# Editing a nanobody against a RelE family toxin

The target was a RelE family toxin from a type II toxin-antitoxin system in Burkholderiales, and the binder was a nanobody.

Target sequence: MELQFDITRRFEKDMDRLSKDDQRRIAVSIDKYAAGFDVDRGDSTHHIYQPHMPPLPEGFDSSLYVLRATQQIRVILTIENDPLFDRKLVTLIRVVKHDLLDRAFNSIVESLYQQLRSGGQGNG

Starting nanobody: EVQLVESGGGVVQPGGSLRLSCVASRIDYGIFFMAWYRQTPGNQRDWLATITLGGRTSYADSVKGRFTVSRDNAKNTVYLQMNSLRPEDTALYYCRDLFSGYWGQGTLVTVSS

A model of the two together, with the target as the first chain:
Amino acid sequence: MELQFDITRRFEKDMDRLSKDDQRRIAVSIDKYAAGFDVDRGDSTHHIYQPHMPPLPEGFDSSLYVLRATQQIRVILTIENDPLFDRKLVTLIRVVKHDLLDRAFNSIVESLYQQLRSGGQGNG
Amino acid sequence: EVQLVESGGGVVQPGGSLRLSCVASRIDYGIFFMAWYRQTPGNQRDWLATITLGGRTSYADSVKGRFTVSRDNAKNTVYLQMNSLRPEDTALYYCRDLFSGYWGQGTLVTVSS
């Protein structure tokens, strides 16, 4: 299974606001805990877990995870298997302090629901 | 701020080989996660390969077995070794620093019969 990474503009901006030492710690943590994470066996660990979230519309599964990059810093990311291309896609979405995690995570979840409703084109 | 410069592109016969380089200017903590992409006119950039900070590598099916990504952390450089080149490998090749989102300017590879 091949590993592809992507990032969002918000992740770029979040990283730019951090010290260089924190950026390095986050990079080490992603390599150590997220890059090798097996979503098919995907039990939560101390370092990487799936937060509870409301059920998604039928046909969609949550791929959102939180990485405890440092004691104070959390990374919100998706980890998806793409069996068509035999790859794992890791998309890095946000970097936030621990006390802002719930707000940031809930904002991402709300944006996902809005996108799914728009893409679904109503009730028809 | 990371600056990326690709080099090593050129004209090569089918079945030939080329080695691309991507040099990152700055930084004492080095390059983190790097990837190679390519783009043909009118198309989106296609992912080819990733190399992580720890040296883990991954490849798109279209290049697996023919292309090898590697890194030299002392030189802040990532390489793409391309073997068994085909005309469909003709493209502009980019490296990307995945944590900053910056792209290089690209280096052109032409595989002509």

The site on the toxin combined strands and helices. Its strand residues included Glu2 through Ile7, Arg87 and Leu92, while the helices offered nonpolar side chains such as Phe11, Met15, Ala27, Val28 and Ile30 alongside polar ones such as Gln23, Arg24 and Asp31.

Every structure and every effect on binding described here came from computation, with no experiment behind it. Each candidate was made by editing the best design so far and was ranked against it. All edited positions belong to the nanobody, numbered sequentially along the chain rather than by an antibody scheme.

## 1. Positions 29 and 100

Changing Tyr29 to Met in CDR1 and Ser100 to His in CDR3 gave a candidate that ranked far better than the start. The starting nanobody had no reliable placement on the toxin, but this one settled onto the site. Met29 grazed the toxin's Lys20, and His100 lay loosely against its Ile7, Glu12, Asp16 and Gln23.

Such light contacts hardly explain so large a gain, and neither edit could be credited alone. Both were carried forward.

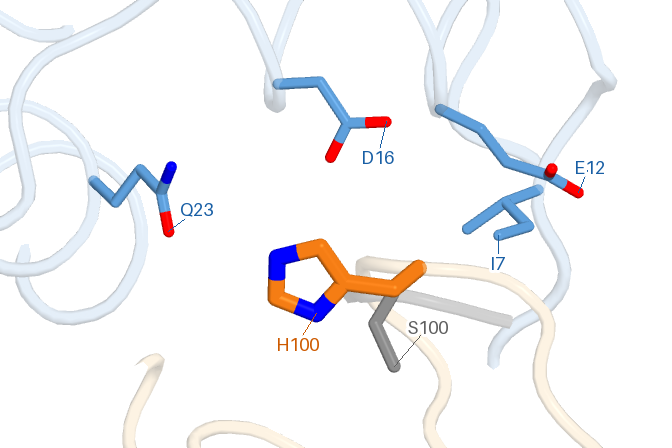
Ser100 to His, with the old side chain in gray, the new one in orange and the toxin's Ile7, Glu12, Asp16 and Gln23 in blue. Only one of the repeated predictions is pictured each time, with dashes for its possible hydrogen bonds; the text counts only contacts that most of the models share.

## 2. Position 52

With Thr52 to Tyr in CDR2, the design ranked far worse. The threonine had packed against the toxin's Asp31 and hydrogen-bonded to it, whereas the tyrosine version could not be placed with confidence. Both side chains carry a hydroxyl, but tyrosine holds it at the far end of a bulky ring, probably a poor fit for such close quarters.

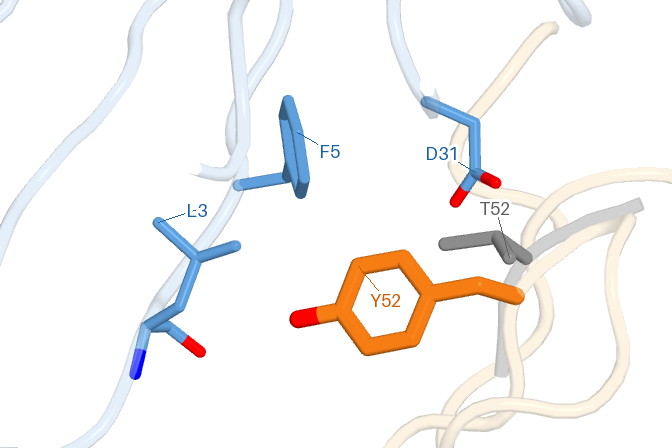
Thr52 to Tyr, shown with the toxin's Leu3, Phe5 and Asp31.

## 3. Positions 57 and 96

This candidate paired Thr57 to Tyr in CDR2 with Arg96 to Ser in CDR3, and it ranked far worse. Thr57 had only brushed the toxin's Glu2, but Arg96 had formed a salt bridge with its Asp6. No dependable binding mode remained. Serine is too short and lacks the charge to replace that bridge, though the added bulk at 57 may also have mattered.

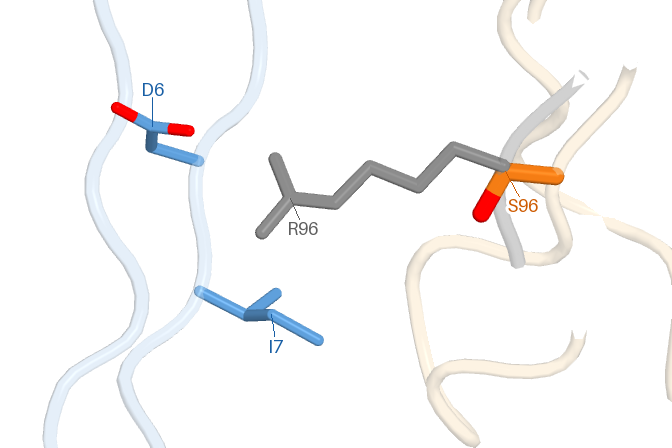
Arg96 to Ser, near Asp6 and Ile7 of the toxin.

## 4. Positions 53 and 56

Two CDR2 edits, Leu53 to Val and Arg56 to Asn, together ranked worse. Val53 packed against the toxin's Ala27, Val28 and Asp31, where leucine had only skimmed the helix. Asn56 still hydrogen-bonded to Asp31, but it gave up arginine's salt bridge, its bond to that residue's backbone and its packing on the toxin's Ala35. In CDR1, Ile31 came to rest on the toxin's Arg24, while Phe32 lost its packing on Arg24 and Ala27.

Losing the long, charged arginine was the likelier cost, although the pairing left that unproven.

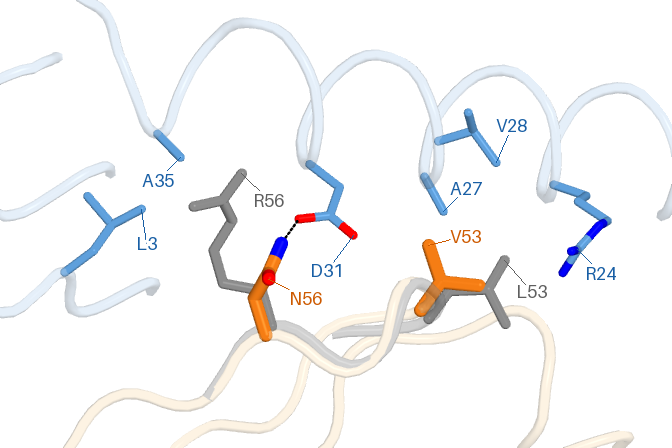
Leu53 to Val and Arg56 to Asn, with the toxin's Arg24, Ala27, Val28, Asp31 and Ala35.

## 5. Position 101

Gly101 to Tyr, in CDR3, ranked worse. The glycine had made glancing contact with the toxin's Ile7 and Glu12. Tyrosine packed on its Arg9 and formed a backbone hydrogen bond to Glu12, while the nanobody's Phe32 slipped off the toxin's Arg24 and Ala27. The contacts gave no clear reason for the drop, but the loop may have depended on glycine's small size or flexibility.

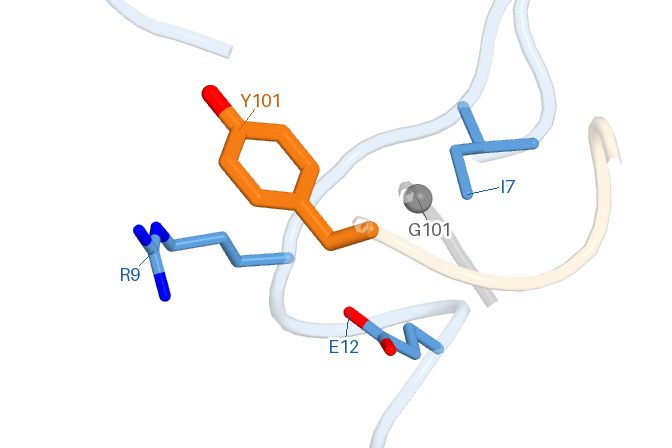
Gly101 to Tyr, beside the toxin's Ile7, Arg9 and Glu12.

## 6. Position 53

The candidate carrying Leu53 to Ile in CDR2 ranked better. Leucine had been at the edge of contact with the toxin's Arg24, Ala27 and Val28, whereas isoleucine packed against Ala27, Val28 and Asp31.

Isoleucine branches closer to the backbone, which seemed to suit this stretch of helix. Valine shares that branching and had made the same contacts in candidate 4, adding to the suspicion that the Arg56 edit had hurt there. Ile53 joined the best design so far.

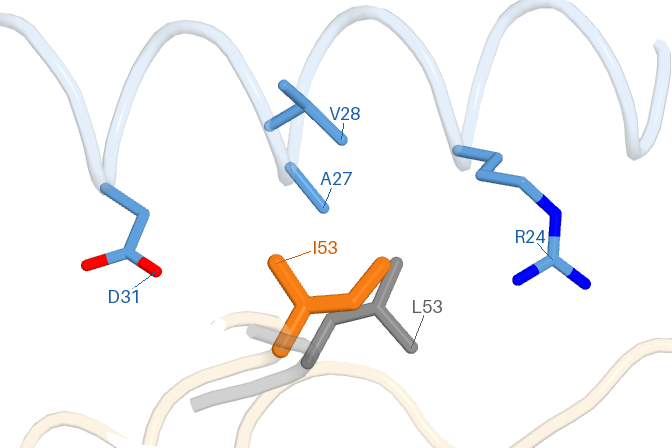
Leu53 to Ile, with Arg24, Ala27, Val28 and Asp31 of the toxin.

## 7. Position 99

After Phe99 to Asn in CDR3, the nanobody ranked worse. The phenylalanine ring had nestled among the toxin's Phe11, Met15, Ala27, Ile30 and Leu92. Asparagine kept only faint contact with Phe11, Met15 and Ala27. A small polar amide presumably left this hydrophobic pocket underfilled and found few partners for hydrogen bonding.

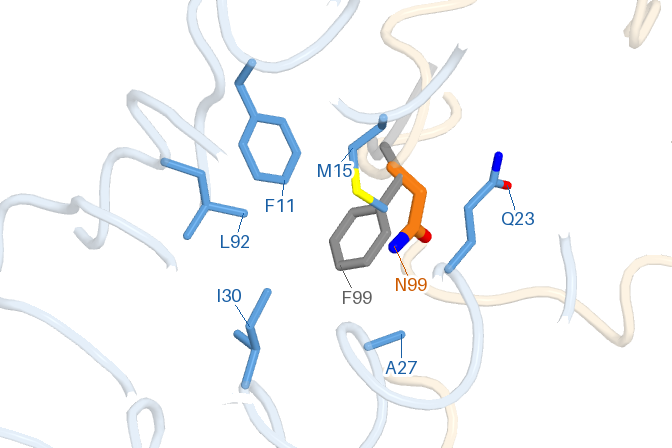
Phe99 to Asn, among the toxin's Phe11, Met15, Gln23, Ala27, Ile30 and Leu92.

## 8. Position 58

Ser58 to Arg, in CDR2, ranked far worse. The serine had sat against the toxin's Glu2 and Leu3 and hydrogen-bonded to the Leu3 backbone. With arginine, the prediction no longer settled on a complex. A positive charge near Glu2 might look attractive, but this spot on the strand apparently called for a short side chain able to bond to the backbone.

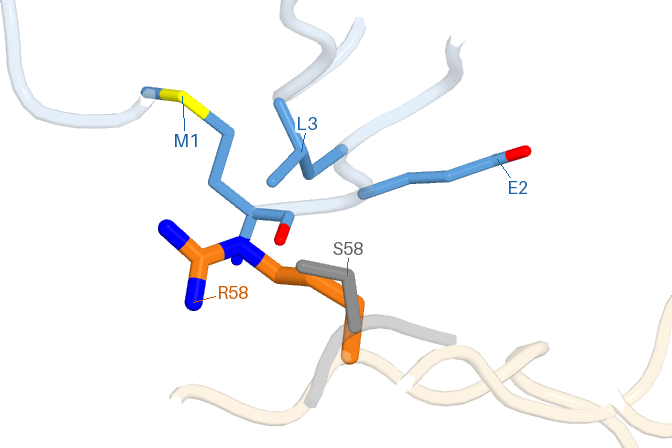
Ser58 to Arg, next to the toxin's Met1, Glu2 and Leu3.

## 9. Positions 32 and 58

Combining Phe32 to His in CDR1 with Ser58 to Ala in CDR2 produced a design that ranked far worse. Phe32 had packed on the toxin's Gln23, Arg24 and Ala27, and Ser58 had bonded to its Leu3 backbone. The edited nanobody had no convincing placement. Alanine lacks the hydroxyl for that bond and histidine is more polar than phenylalanine, so either edit could have been responsible.

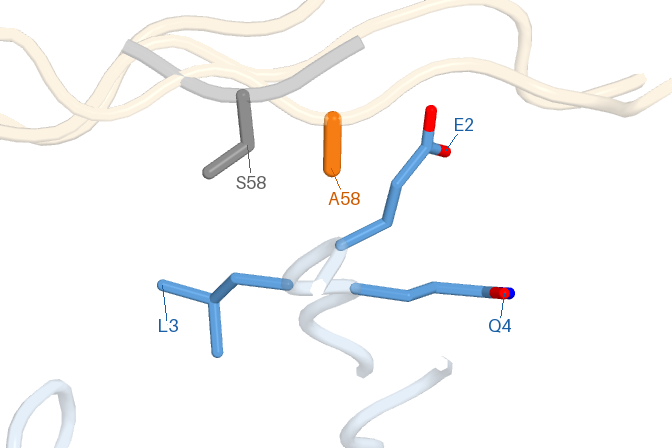
Ser58 to Ala, shown with Glu2, Leu3 and Gln4 of the toxin.

## 10. Position 59

The edit Tyr59 to Asn in CDR2 left the ranking about the same. Both residues made a backbone hydrogen bond to the toxin's Glu2. Main-chain atoms survive a side-chain swap, which probably explains why the ring was dispensable. The best design so far kept Tyr59.

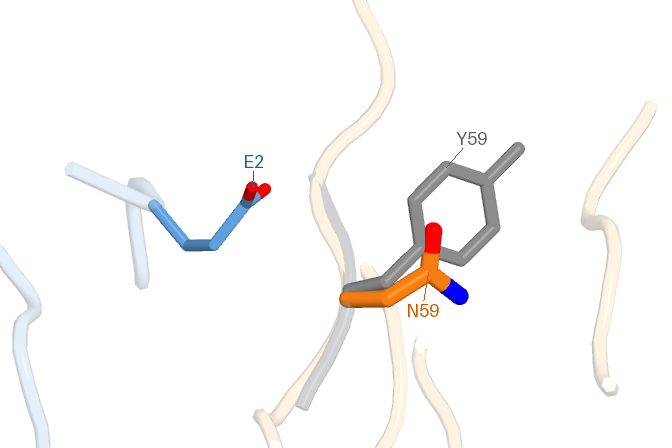
Tyr59 to Asn, beside the toxin's Glu2.

## 11. Positions 52 and 53

Thr52 to Ser and Ile53 to Ala, made together in CDR2, ranked far worse. Thr52 had bonded to and packed on the toxin's Asp31, and Ile53 had covered its Ala27, Val28 and Asp31. The candidate could not be positioned reliably. Serine retained a hydroxyl, but both edits removed branched carbon, so lost packing against the helix was a plausible cause. Their separate shares were unknown.

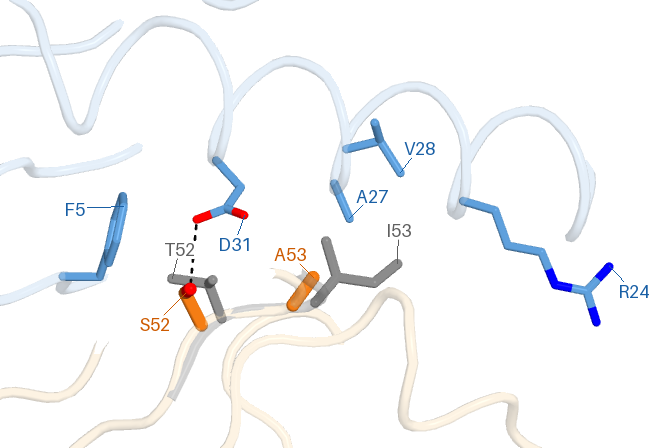
Thr52 to Ser and Ile53 to Ala, with the toxin's Phe5, Arg24, Ala27, Val28 and Asp31.

## 12. Positions 55 and 56

With Gly55 to Thr and Arg56 to Lys, both in CDR2, the candidate ranked far worse. Gly55 had just grazed the toxin's Asp31, while Arg56 had engaged both its charge and its backbone and packed on Ala35. No trustworthy binding mode emerged after the edits.

Lysine keeps the charge but lacks arginine's broad, flat group of hydrogen-bond donors. Equally, threonine may have strained a turn that needed glycine.

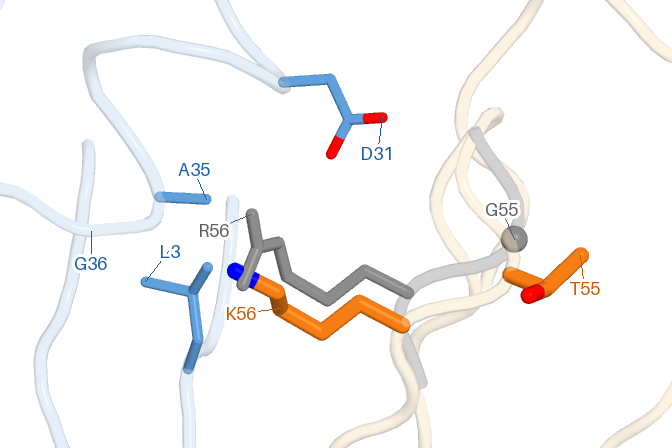
Gly55 to Thr and Arg56 to Lys, near the toxin's Leu3, Asp31, Ala35 and Gly36.

## 13. Positions 54 and 59

A candidate with Gly54 to Asn and Tyr59 to Leu in CDR2 ranked about the same. Asn54 preserved glycine's backbone hydrogen bond to the toxin's Asp31 and added a further hydrogen bond and packing there. Leu59 kept the backbone bond to the toxin's Glu2. The extra contacts brought no net gain, perhaps because new polar bonds partly just replace bonds to water. Neither edit was kept.

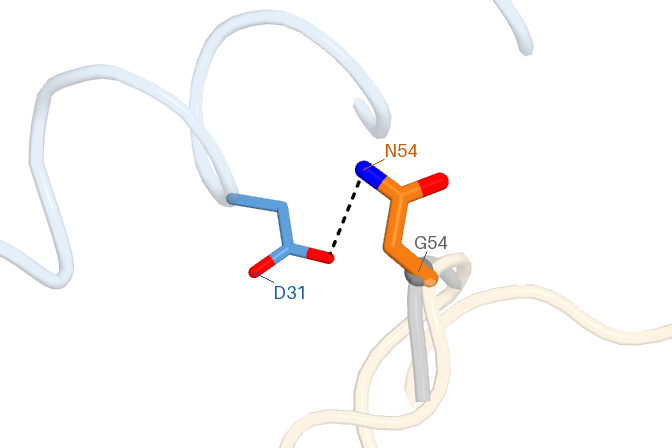
Gly54 to Asn, next to Asp31 of the toxin.

## 14. Position 32

Changing Phe32 to Leu in CDR1 gave a design that ranked better. Phenylalanine had packed on the toxin's Gln23, Arg24 and Ala27, yet leucine made no lasting contact with the toxin. Instead, the nanobody's neighbouring Ile31 packed on Arg24.

The smaller hydrophobic side chain may have let the loop sit more comfortably, though the contacts alone did not establish why. Leu32 was carried into the best design so far.

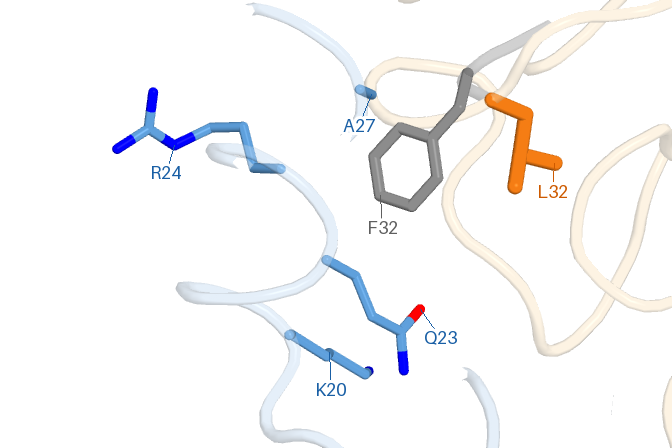
Phe32 to Leu, with the toxin's Lys20, Gln23, Arg24 and Ala27.

## 15. Position 99

Phe99 to Asn, now made in the design carrying Leu32, ranked far worse. The ring's packing on the toxin's Phe11, Met15, Ala27, Ile30 and Leu92 was gone, and this time so was any confident placement. The penalty was larger than in candidate 7, suggesting that the nanobody leaned more on this CDR3 anchor once Phe32 no longer lay against the helix.

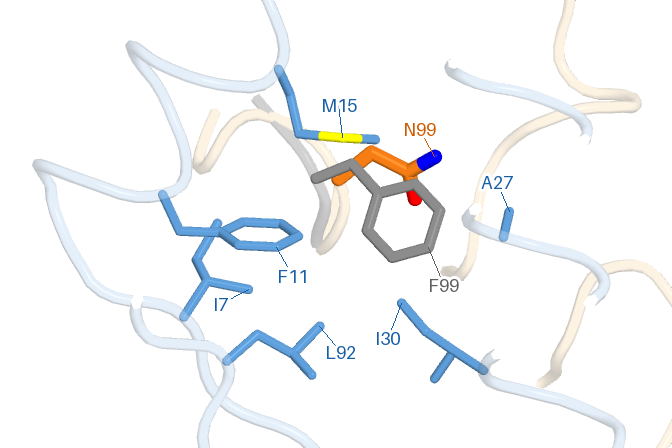
Phe99 to Asn, surrounded by the toxin's Ile7, Phe11, Met15, Ala27, Ile30 and Leu92.

## 16. Positions 98 and 99

The CDR3 pair Leu98 to Ile and Phe99 to Asn ranked far worse. Leu98 had lightly touched the toxin's Phe5, Ile7 and Phe11, whereas Ile98 packed on Phe5, as did the nanobody's Thr50. Asn99 only skimmed the pocket that phenylalanine had filled, and the nanobody's Arg56 lost its packing on the toxin's Ala35. Since Asn99 alone had already ranked far worse, the new contacts evidently did not make up for the missing ring.

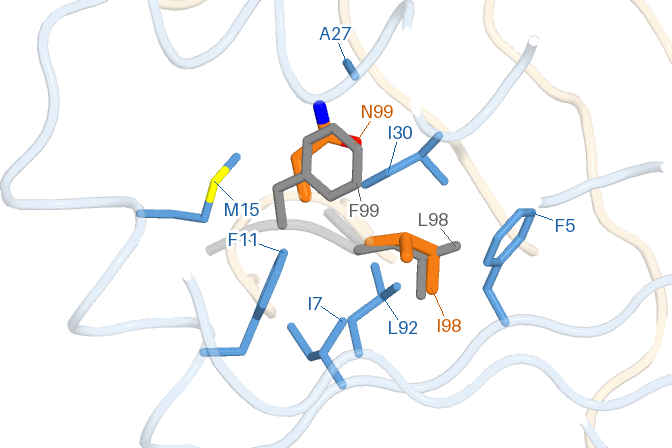
Leu98 to Ile and Phe99 to Asn, with the toxin's Phe5, Ile7, Phe11, Met15, Ala27, Ile30 and Leu92.

## 17. Positions 52 and 100

When Thr52 to Ser in CDR2 was joined by His100 to Thr in CDR3, the design ranked far worse. In the best design so far, His100 hydrogen-bonded to the toxin's Gln23, and Thr52 held its Asp31. The candidate had no well-defined position on the toxin.

Threonine at 100 may have been too short to reach Gln23, and serine at 52 lacked a methyl group for packing. Ser52 had also appeared in candidate 11, but in neither case alone.

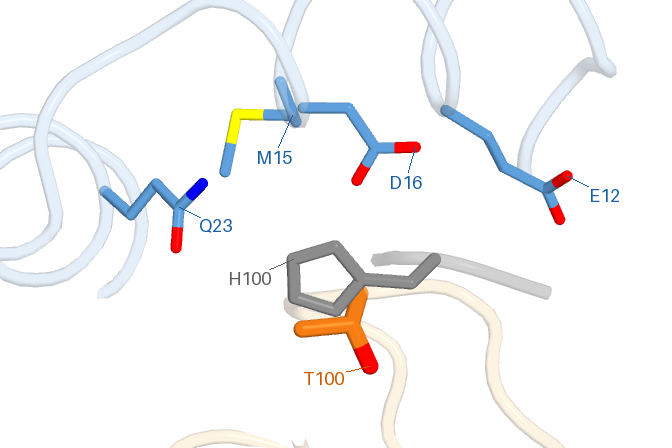
His100 to Thr, near the toxin's Glu12, Met15, Asp16 and Gln23.

## 18. Position 98

On its own, Leu98 to Ile in CDR3 ranked worse. As in candidate 16, leucine's light contacts with the toxin's Phe5, Ile7 and Phe11 gave way to packing on Phe5, which the nanobody's Thr50 also reached. These gains did not explain the decline. Branching near the backbone may have suited this loop poorly, even though the same swap had helped at position 53.

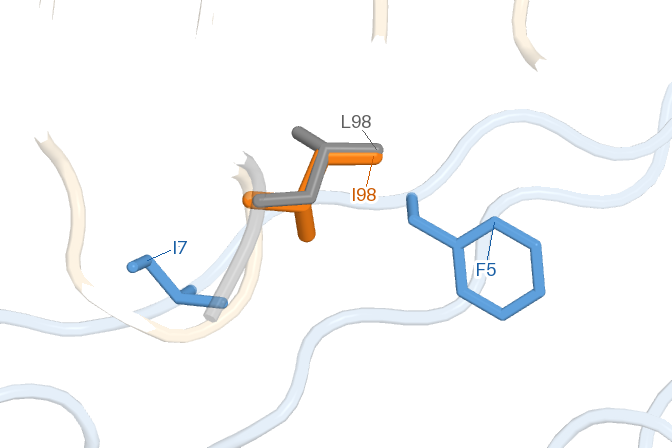
Leu98 to Ile, beside Phe5 and Ile7 of the toxin.

## 19. Positions 54 and 97

Gly54 to Phe in CDR2, together with Asp97 to Gly in CDR3, ranked worse. Phe54 retained the backbone bond to the toxin's Asp31 and packed on Asp31 and Lys32, while Gly97 lost aspartate's slight contact with the toxin's Ile7.

The wider interface shifted too. The nanobody's Arg96 switched its salt bridge from the toxin's Asp6 to Glu12, and Ile53 traded packing on Asp31 for a backbone bond. Phe99 gained the toxin's Ile7, and framework Trp47 lost its Leu3. Either the added ring or a looser CDR3 could have caused this rearrangement, and neither edit was kept.

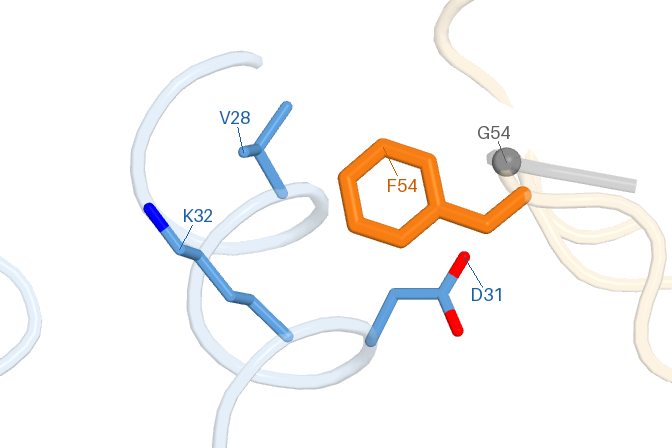
Gly54 to Phe, with the toxin's Val28, Asp31 and Lys32.

## The best design

Candidate 14 was the best overall, carrying Tyr29 to Met, Phe32 to Leu, Leu53 to Ile and Ser100 to His. It ranked far better than the start, and its interface was predicted with moderate confidence.

Final nanobody: EVQLVESGGGVVQPGGSLRLSCVASRIDMGILFMAWYRQTPGNQRDWLATITIGGRTSYADSVKGRFTVSRDNAKNTVYLQMNSLRPEDTALYYCRDLFHGYWGQGTLVTVSS

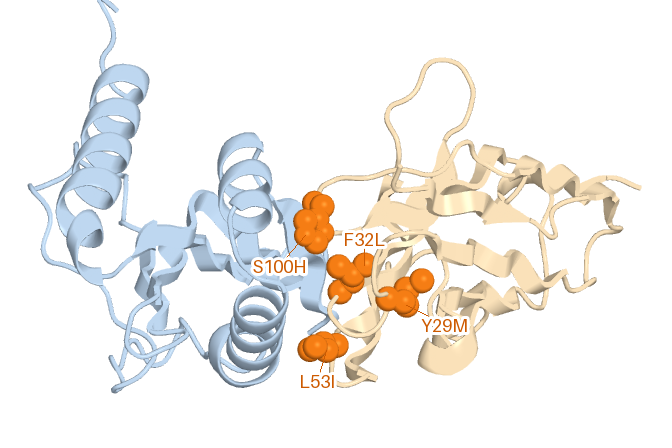
The whole final complex, with the toxin in pale blue, the nanobody in pale orange and the side chains that differ from the start as orange spheres.

## What this toxin wants from a binder

The predictions favored a large hydrophobic side chain at nanobody position 99, where phenylalanine filled the pocket formed by the toxin's Phe11, Met15, Ala27, Ile30 and Leu92. They also favored a close-fitting CDR2 around the toxin's Asp31: compact, hydrogen-bonding Thr52, branched Ile53, the backbone of Gly54 and long, positive Arg56. In CDR1, Phe33 and Ile31 packed on the same helix, and leucine was preferred to phenylalanine at 32.

Along the toxin's first strand, the preferred design used small, polar Ser58 to bond to the Leu3 backbone and framework Trp47 to pack on Leu3 and Gln4. Its Lys64 and Arg96 paired with the toxin's Glu2 and Asp6, while His100 reached Gln23 on the helix. Position 59 bonded through its backbone and tolerated different side chains. The evidence for Arg56, Arg96 and His100 came only from paired edits, and Phe33, Trp47 and Lys64 were never varied.

The computed rankings argued against a small polar residue at 99, bulky replacements at 52, 58 or 101, and isoleucine at 98. They favored preserving the hydrophobic anchor and the close polar fit over simply adding contacts.